# Design review of an antibody Fv against ribosomal protein L19

The target was ribosomal protein L19 from Ulvophyceae.

Target sequence: MKLSQLVKSIESDFLKKDLPAFNVGNLVNVNVLIQESNKKRLQSYQGTITSQHKAGLNSTITVRRVSKGVGVDRIFPIHSPDIQSIEVVPSKK

Starting Fv: VH: EVQLVESGGGLVQPGGSLRLSCAASGFTISGYVMHWVRQATGKGLEWVSGIYRFDFTQYPDSVKGRFTISRENAKNSLYLQMNSLRAGDTAVYYCARNLGPALSPENGMAVWGQGTTVTVSS VL: DIQMTQSPSTLSASVGDRVTITCRASQSIEWKVAWYQQKPGKAPKLLIYKASSLHSGVPSRFSGSGSGTEFTLTISSLQPDDFATYYCKQWSGLPTFGQGTKVEIK

This is the structural model for those sequences.
């Protein structure tokens, strides 16, 4: 085991719950829990992170989606209980 | 060292109940997505429950209403309460953790326990 | 539920062979697939996640590819340690595994 792999293993165990592994420019899926009548379901919003605002529990990301040639921004408070996960979409080969 | 250790398996009659436990070490269980996955002898893997960020839970139809996943952060432990057990629930039960933390889970199950065997038989 | 169908169910191969295992999803799962290796009496071991990302510590002879509904796991030169059963798993919906592919000594 290389030292760098050991350090990463230790760090992953002590990372804060709310430290994301994504950055401005990443294409992401934001998986949002929504209430639909008496049911909860996950809705995915895919777009590119255009900005991050680091403010502790008030931290947000702005995700831009282009639909029919029009850019639409949505701000996600990443510590909201409505945000289930943020997935970085793999780059195409 | 990151480890998961299951316990609580055994022989139970149809209609009975059993609670499985999974003790976590080397990480804080509440910071990760956790799963239960089962495997009947000679069969494939079947996902049976997950507990996600803010304790949101999910189940397949085959166990929904009968199984309940939970965790106890003070004991760093995951549980599976199994009620109304059927012969088809006979399997080795594994607990598993996703690779990344709950917000960015990376969605591979990277850490697995050794499994605990549940047998449902008259 | 999204069903994952693996082929072949069983594969006989010799050390040094190139092995390819295919997994087909019943609907598009984009890139949301992982591959696992399991040996008898042991828990599964993660090999690949996000279709093509190699998990830490997994030998580079393992690779994954595909998108949408069809995915492959490739072992470029089979080694004795690689005789095992392989499973794909999707997470686009509720997680489901393929039925498994057993790789045996020819």
């Amino acid at each position: 085991m290389k030292l760098s792999q050991l350090v990463k293993s230790i760090e992953s165990d002590f990372l804060k719950k709310d430290l994301p592994a994504f950055n401005v420019g990443n294409l992401v899926n934001v998986n949002v829990l929504i209430q639909e009548s008496n049911k909860k379901r996950l809705q995915s919003y895919q777009g590119t992170i255009t900005s991050q605002h680091k403010a502790g529990l008030n931290s947000t990301i702005t995700v831009r989606r282009v639909s029919k040639g029009v850019g639409v921004d949505r701000i996600f408070p990443i510590h909201s209980p409505d945000i289930q996960s943020i997935e970085v979409v793999p780059s195409k080969k | 060292e990151v480890q998961l250790v299951e316990s609580g398996g055994g022989l139970v009659q149809p209609g009975g109940s059993l609670r499985l436990s999974c003790a976590a070490s080397g990480f804080t269980i509440s910071g990760y997505v956790m799963h239960w996955v089962r495997q009947a002898t000679g069969k494939g893997l079947e996902w049976v429950s997950g507990i996600y960020r803010f304790d949101f839970t999910q189940y397949p139809d085959s166990v929904k209403g009968r199984f309940t996943i939970s965790r106890e952060n003070a004991k760093n432990s995951l549980y599976l309460q199994m009620n109304s057990l059927r012969a088809g629930d006979t399997a080795v039960y594994y607990c598993a953790r996703n690779l990344g933390p709950a917000l960015s889970p990376e969605n591979g199950m990277a850490v697995w326990g050794q499994g605990t065997t549940v047998t449902v038989s008259s | 539920d999204i069903q994952m169908t693996q082929s072949p169910s069983t594969l006989s191969a010799s050390v040094g062979d190139r092995v390819t295992i295919t997994c087909r999803a019943s609907q598009s799962i984009e890139w949301k697939v992982a591959w696992y290796q399991q040996k008898p009496g042991k828990a599964p071991k993660l090999l690949i996640y996000k279709a093509s990302s190699l998990h830490s510590g997994v030998p580079s002879r393992f690779s994954g590819s595909g998108s949408g509904t069809e995915f492959t796991l490739t072992i470029s030169s089979l080694q004795p340690d690689d005789f095992a059963t392989y499973y794909c798993k999707q997470w686009s919906g509720l997680p489901t595994f393929g039925q498994g592919t057993k790789v045996e000594i020819k």

All structures and binding outcomes described here were predicted by computation, and none was measured.

## Around target E87

Mutant 1, N to K at position H:107, was predicted to weaken binding greatly. (H: and L: mark the binder's heavy and light chains, target residues have no prefix, and each chain is numbered sequentially.) The asparagine, in CDR-H3, had hydrogen-bonded to E87, whereas lysine only grazed it despite the complementary charge. L:K50 also lost its hydrogen bond to the V88 backbone, suggesting that the longer side chain fitted poorly. The starting design remained the incumbent, the best design so far.

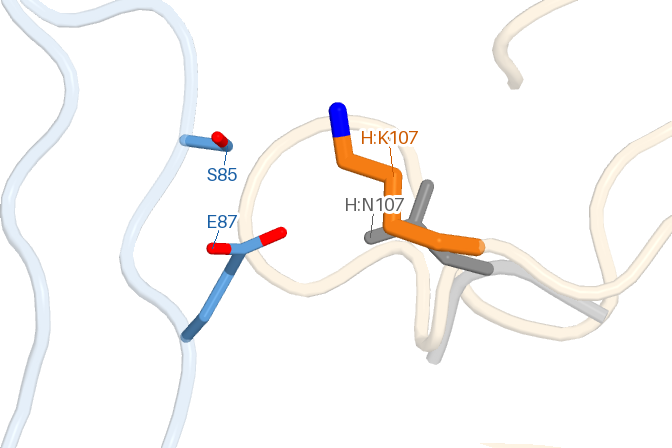
N to K at position H:107 beside target S85 and E87, with the old side chain gray, the new one orange and the target's residues blue. These views use one predicted model apiece and draw its polar contacts as dashes; the discussion ignores those that don't recur across predictions.

Mutant 2, W to Y at position L:31, was expected to be a stronger binder and became the incumbent. Tyrosine preserved this CDR-L1 residue's packing against E87, V89 and P90 and added hydrogen bonds to N29 and E87. A ring tipped with a hydroxyl apparently suited this partly polar surface.

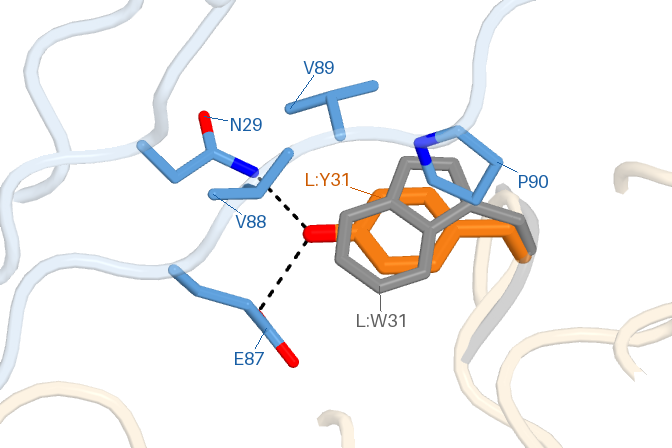
W to Y at position L:31, with target N29, E87, V89 and P90.

Mutant 3 combined L to D at position H:103 with Y to M at position L:31, and its predicted affinity was far lower. The complex could not be modelled reliably, leaving only the old contacts as a guide. Leucine had rested against D18, L19, P20 and I86, where aspartate would bring a negative charge to mostly nonpolar neighbours and another acid. Methionine, meanwhile, lacked tyrosine's ring and hydroxyl.

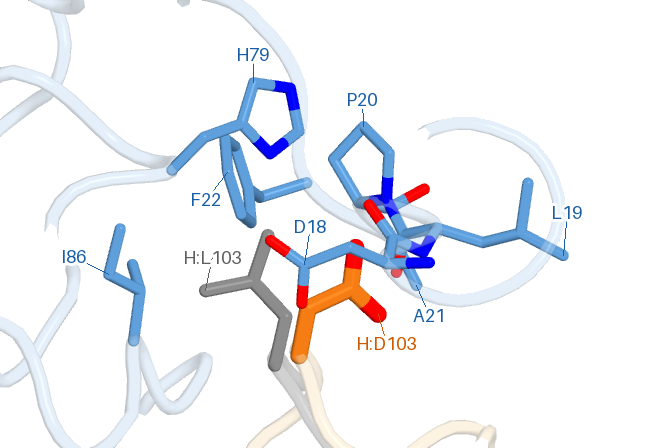
L to D at position H:103, overlaid on the incumbent's pose near target D18, L19, P20 and I86.

## CDR-H2 and the edges of the interface

Mutant 4, F to T at position H:56 with P to H at position H:105, was computed to be unfavorable. Phenylalanine had brushed L33, K40 and Q84, while threonine made no lasting contact. Histidine only skimmed S85, I86 and E87 where proline had sat against S85. Looser packing at either site could explain the result.

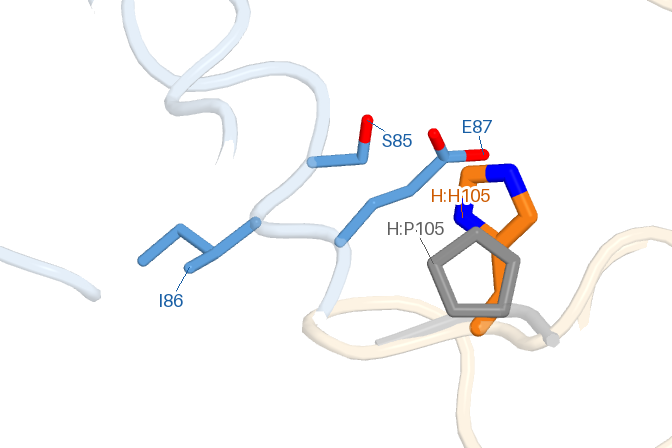
P to H at position H:105, with target S85, I86 and E87.

Mutant 5, R to L at position H:53 with F to P at position H:56, was expected to be a much weaker binder. No dependable binding geometry emerged. In the incumbent, arginine formed a salt bridge with D18 and hydrogen bonds to the backbone of I78, S80 and I83, none of which a leucine side chain could supply. Proline may also have distorted CDR-H2.

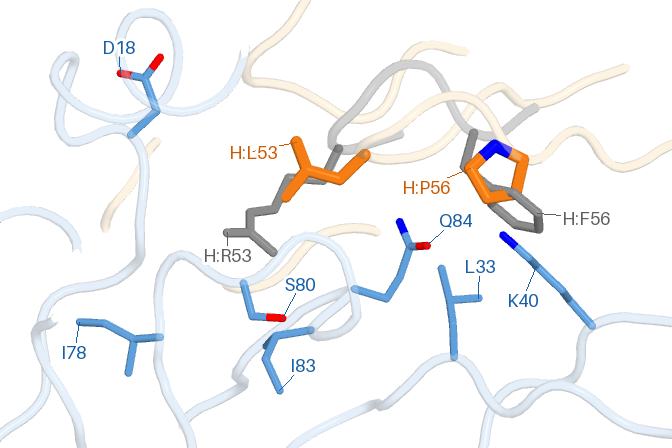
R to L at position H:53 and F to P at position H:56, with target D18, L33, I78, S80, I83 and Q84.

Mutant 6, V to L at position L:33, left predicted affinity essentially unchanged and was not kept. Neither side chain engaged the target consistently.

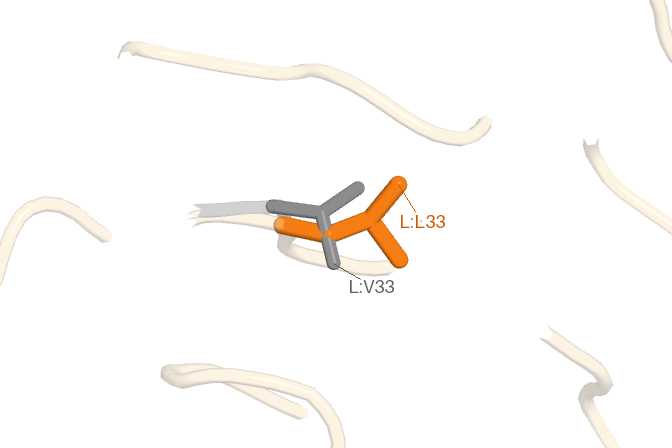
V to L at position L:33, with no target residue near enough to draw.

## CDR-H3 and the region around target D18

Mutant 7 paired S to F at position H:104 with W to H at position L:91 and was predicted to weaken binding. Serine's hydrogen bond to the A21 backbone gave way to phenylalanine packing against P20, F22 and I86, while histidine kept the hydrogen bond to E87. The binder shifted, and although L:E30 gained a hydrogen bond to Q46, H:R53 lost its links to D18, I78 and S80. The added bulk at H:104 may have driven that shift.

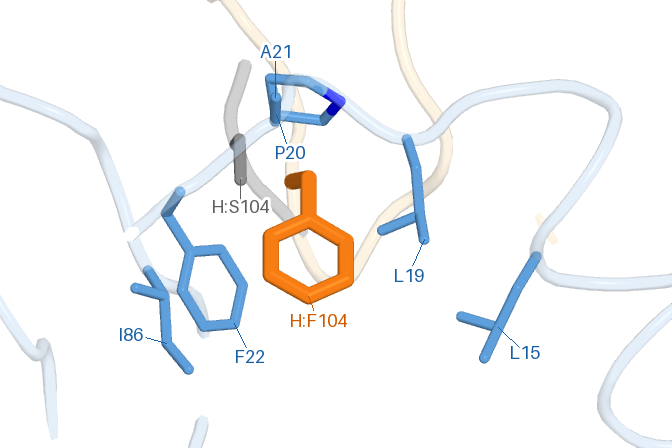
S to F at position H:104, with target P20, A21, F22 and I86.

For mutant 8, L to Y at position H:103, predicted affinity was lower. Tyrosine retained the backbone-to-backbone hydrogen bond with I86 and much of the packing, and it bonded to the I78 backbone. However, H:R53 again lost D18, I78 and S80. The larger ring seemed to compete with arginine for this site, at a cost that new contacts elsewhere did not repay.

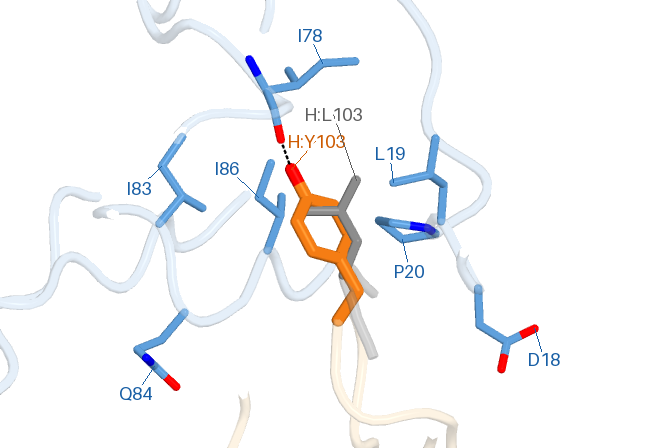
L to Y at position H:103, with target D18, L19, P20, I78, I83 and I86.

Mutant 9 carried G to H at position H:31, R to K at position H:53 and L to R at position H:103, a combination computed to be unfavorable. The new arginine took over the D18 salt bridge and the bonds to the I78, S80 and I83 backbone, while H:K53 made only a backbone hydrogen bond with Q84. Leucine's packing against P20 and I86 disappeared, as did glycine's faint contact with K17, and H:F54 left F14 and S80. The site evidently accepted arginine from either loop, but this arrangement sacrificed packing.

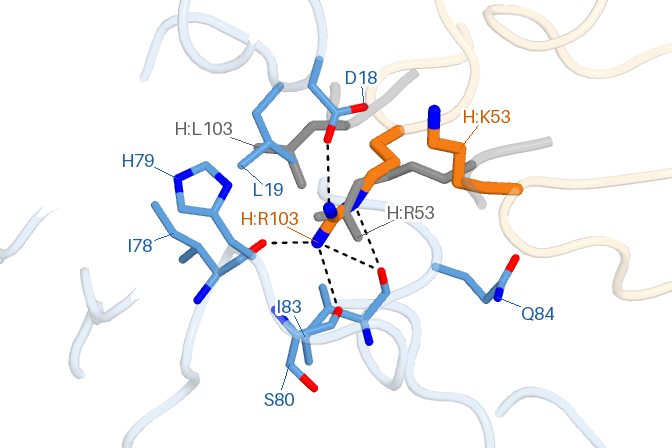
L to R at position H:103 and R to K at position H:53, with target D18, I78, S80, I83 and Q84.

Mutant 10, R to N at position H:53 with Y to W at position L:31, was predicted to weaken binding sharply. Asparagine contacted Q84 and reached none of arginine's partners. Tryptophan lay against V89 and P90 without tyrosine's hydrogen bonds, so both changes probably contributed. Mutant 2 remained the incumbent.

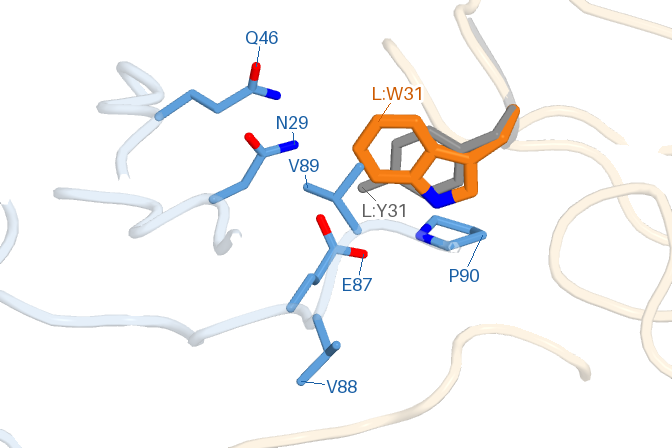
Y to W at position L:31, with target N29, E87, V89 and P90.

## The aromatic residues of CDR-H2

Mutant 11 brought together F to W at position H:56, P to A at position H:101 and W to H at position L:91. Its predicted affinity was higher, and all three changes were carried forward. The larger ring at H:56 settled against L33, L42 and Q84, where phenylalanine's contacts had been marginal. Alanine loosened the contact with target L19, histidine maintained both packing and hydrogen bonding with E87, and L:E30 gained a hydrogen bond to Q46. Better coverage of the target's leucines was a plausible cause, though none of these changes was tested alone.

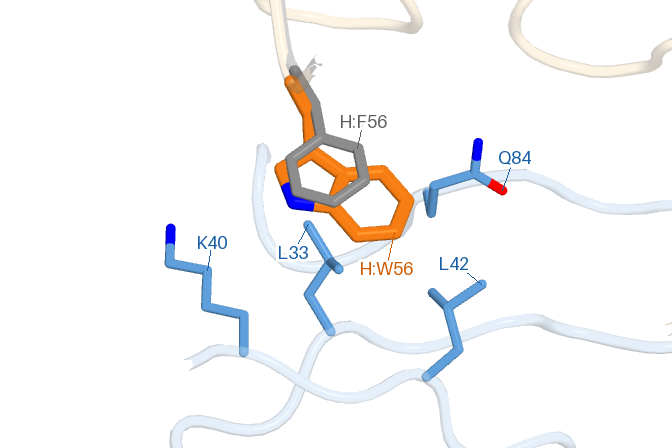
F to W at position H:56, with target L33, K40, L42 and Q84.

Mutant 12, with F to R at position H:54, W to F at position H:56 and Y to W at position L:31, was computed to be highly unfavorable. Arginine kept P81 and bonded to the H79 backbone, but gave up phenylalanine's packing against F14 and S80. H:F56 touched K40 in place of L42, and L:W31 lost the hydrogen bonds to N29 and E87. The new polar contact apparently could not offset these scattered losses.

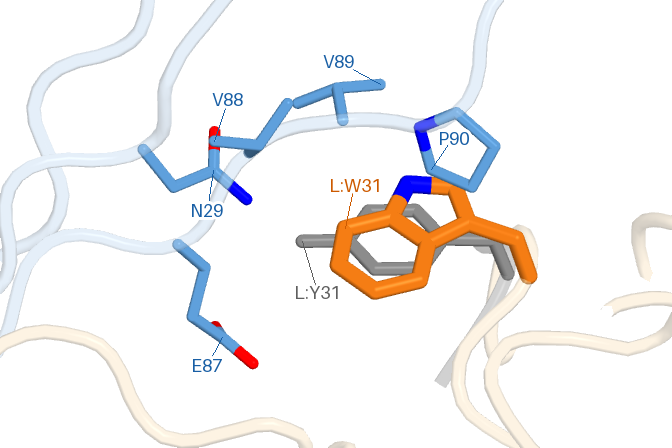
Y to W at position L:31, shown against target N29 and E87 through P90.

## Target K17 and the wider interface

Mutant 13, S to E at position H:30 with N to I at position H:98, was predicted to strengthen binding and became the incumbent. Serine had scarcely reached K17, whereas the longer, negatively charged glutamate lay against it and formed a salt bridge. Neither residue at H:98 made steady contact with the target, but H:S104 in the same loop gained a hydrogen bond to the L19 backbone and packing with F22. The salt bridge offered the simplest explanation, although isoleucine may have helped shape CDR-H3.

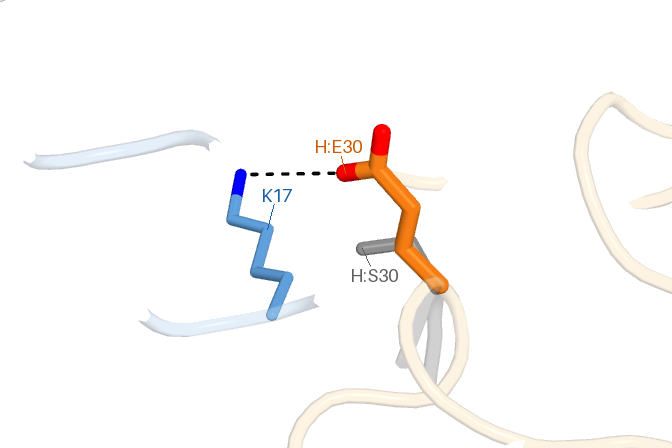
S to E at position H:30, with target K17.

Predicted affinity was far lower for mutant 14, which combined R to T at position H:53, L to N at position H:103 and E to Q at position L:30. Its placement on the target was too uncertain to show new contacts. Threonine could not plausibly replace arginine's network, and asparagine put a polar group at leucine's largely nonpolar site. Whether glutamine kept the bond to Q46 was unknown.

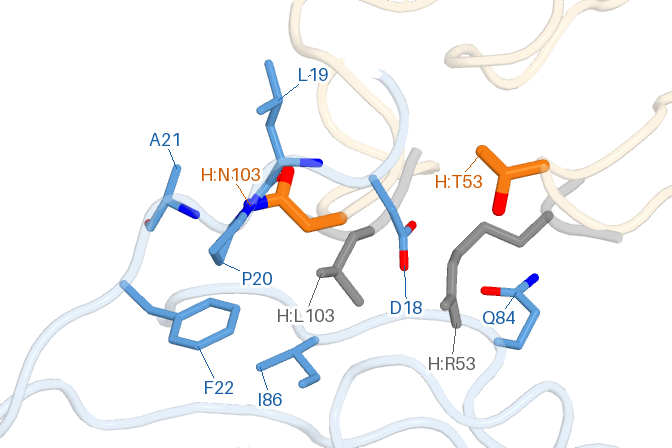
L to N at position H:103 and R to T at position H:53, overlaid on the incumbent's pose near target D18, L19, P20, Q84 and I86.

Mutant 15, with W to F at position H:56, S to N at position H:104 and Y to W at position L:31, was expected to be a much weaker binder. Phenylalanine kept the same partners as tryptophan, so the contacts showed no clear loss there. Asparagine, however, lacked serine's hydrogen bonds to the L19 and A21 backbone, and L:W31 again lacked those to N29 and E87. These polar losses probably mattered.

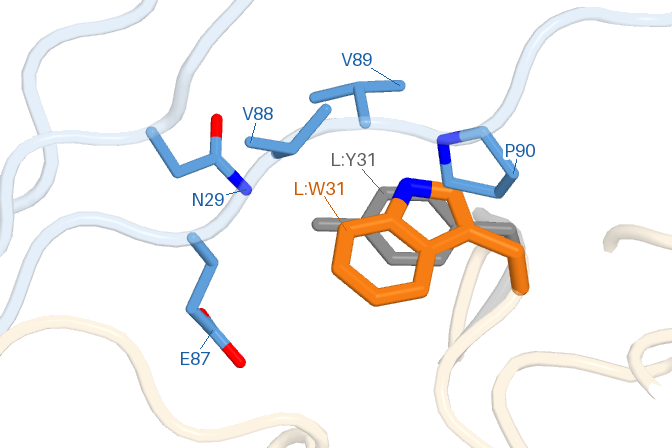
Y to W at position L:31, beside target N29, E87, V88, V89 and P90.

## The whole interface

Mutant 13 was the best design overall, with a predicted affinity far higher than that of the starting Fv. It had accumulated H:E30, H:W56, H:I98, H:A101, L:Y31 and L:H91.

Final Fv: VH: EVQLVESGGGLVQPGGSLRLSCAASGFTIEGYVMHWVRQATGKGLEWVSGIYRFDWTQYPDSVKGRFTISRENAKNSLYLQMNSLRAGDTAVYYCARILGAALSPENGMAVWGQGTTVTVSS VL: DIQMTQSPSTLSASVGDRVTITCRASQSIEYKVAWYQQKPGKAPKLLIYKASSLHSGVPSRFSGSGSGTEFTLTISSLQPDDFATYYCKQHSGLPTFGQGTKVEIK

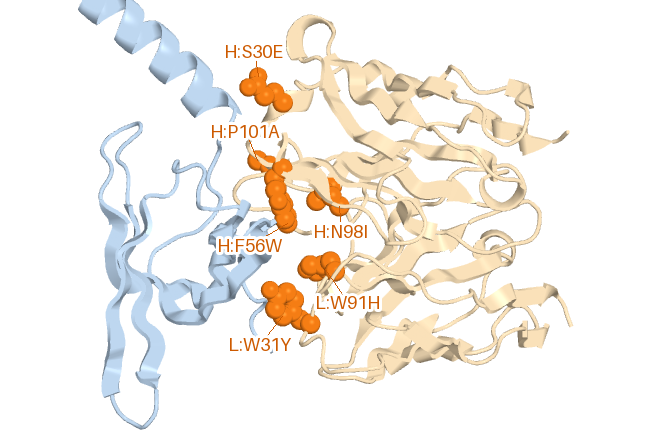
The final complex, with the target pale blue, the binder pale orange and the side chains that differ from the start as orange spheres.

The predictions favored a core of arginine at H:53, bridging D18 and the backbone of I78, S80 and I83, beside a medium-sized nonpolar leucine at H:103 and a small hydrogen-bonding serine at H:104. Around E87 they favored uncharged polar groups at L:31 and H:107, with tyrosine at L:31 the only gain traced to a single change. Either tryptophan or histidine at L:91 could bond to E87. On evidence from combined changes only, they also favored phenylalanine at H:54, a broad aromatic at H:56 over target L33 and L42, proline at H:105, and an acidic residue at H:30 facing K17.

The predictions argued against lysine at H:107, tryptophan at L:31 and tyrosine at H:103. Every mutant that replaced H:R53, H:L103 or H:S104 had lower predicted affinity, and extra bulk in that core looked especially risky when its new contacts came at the expense of the arginine's.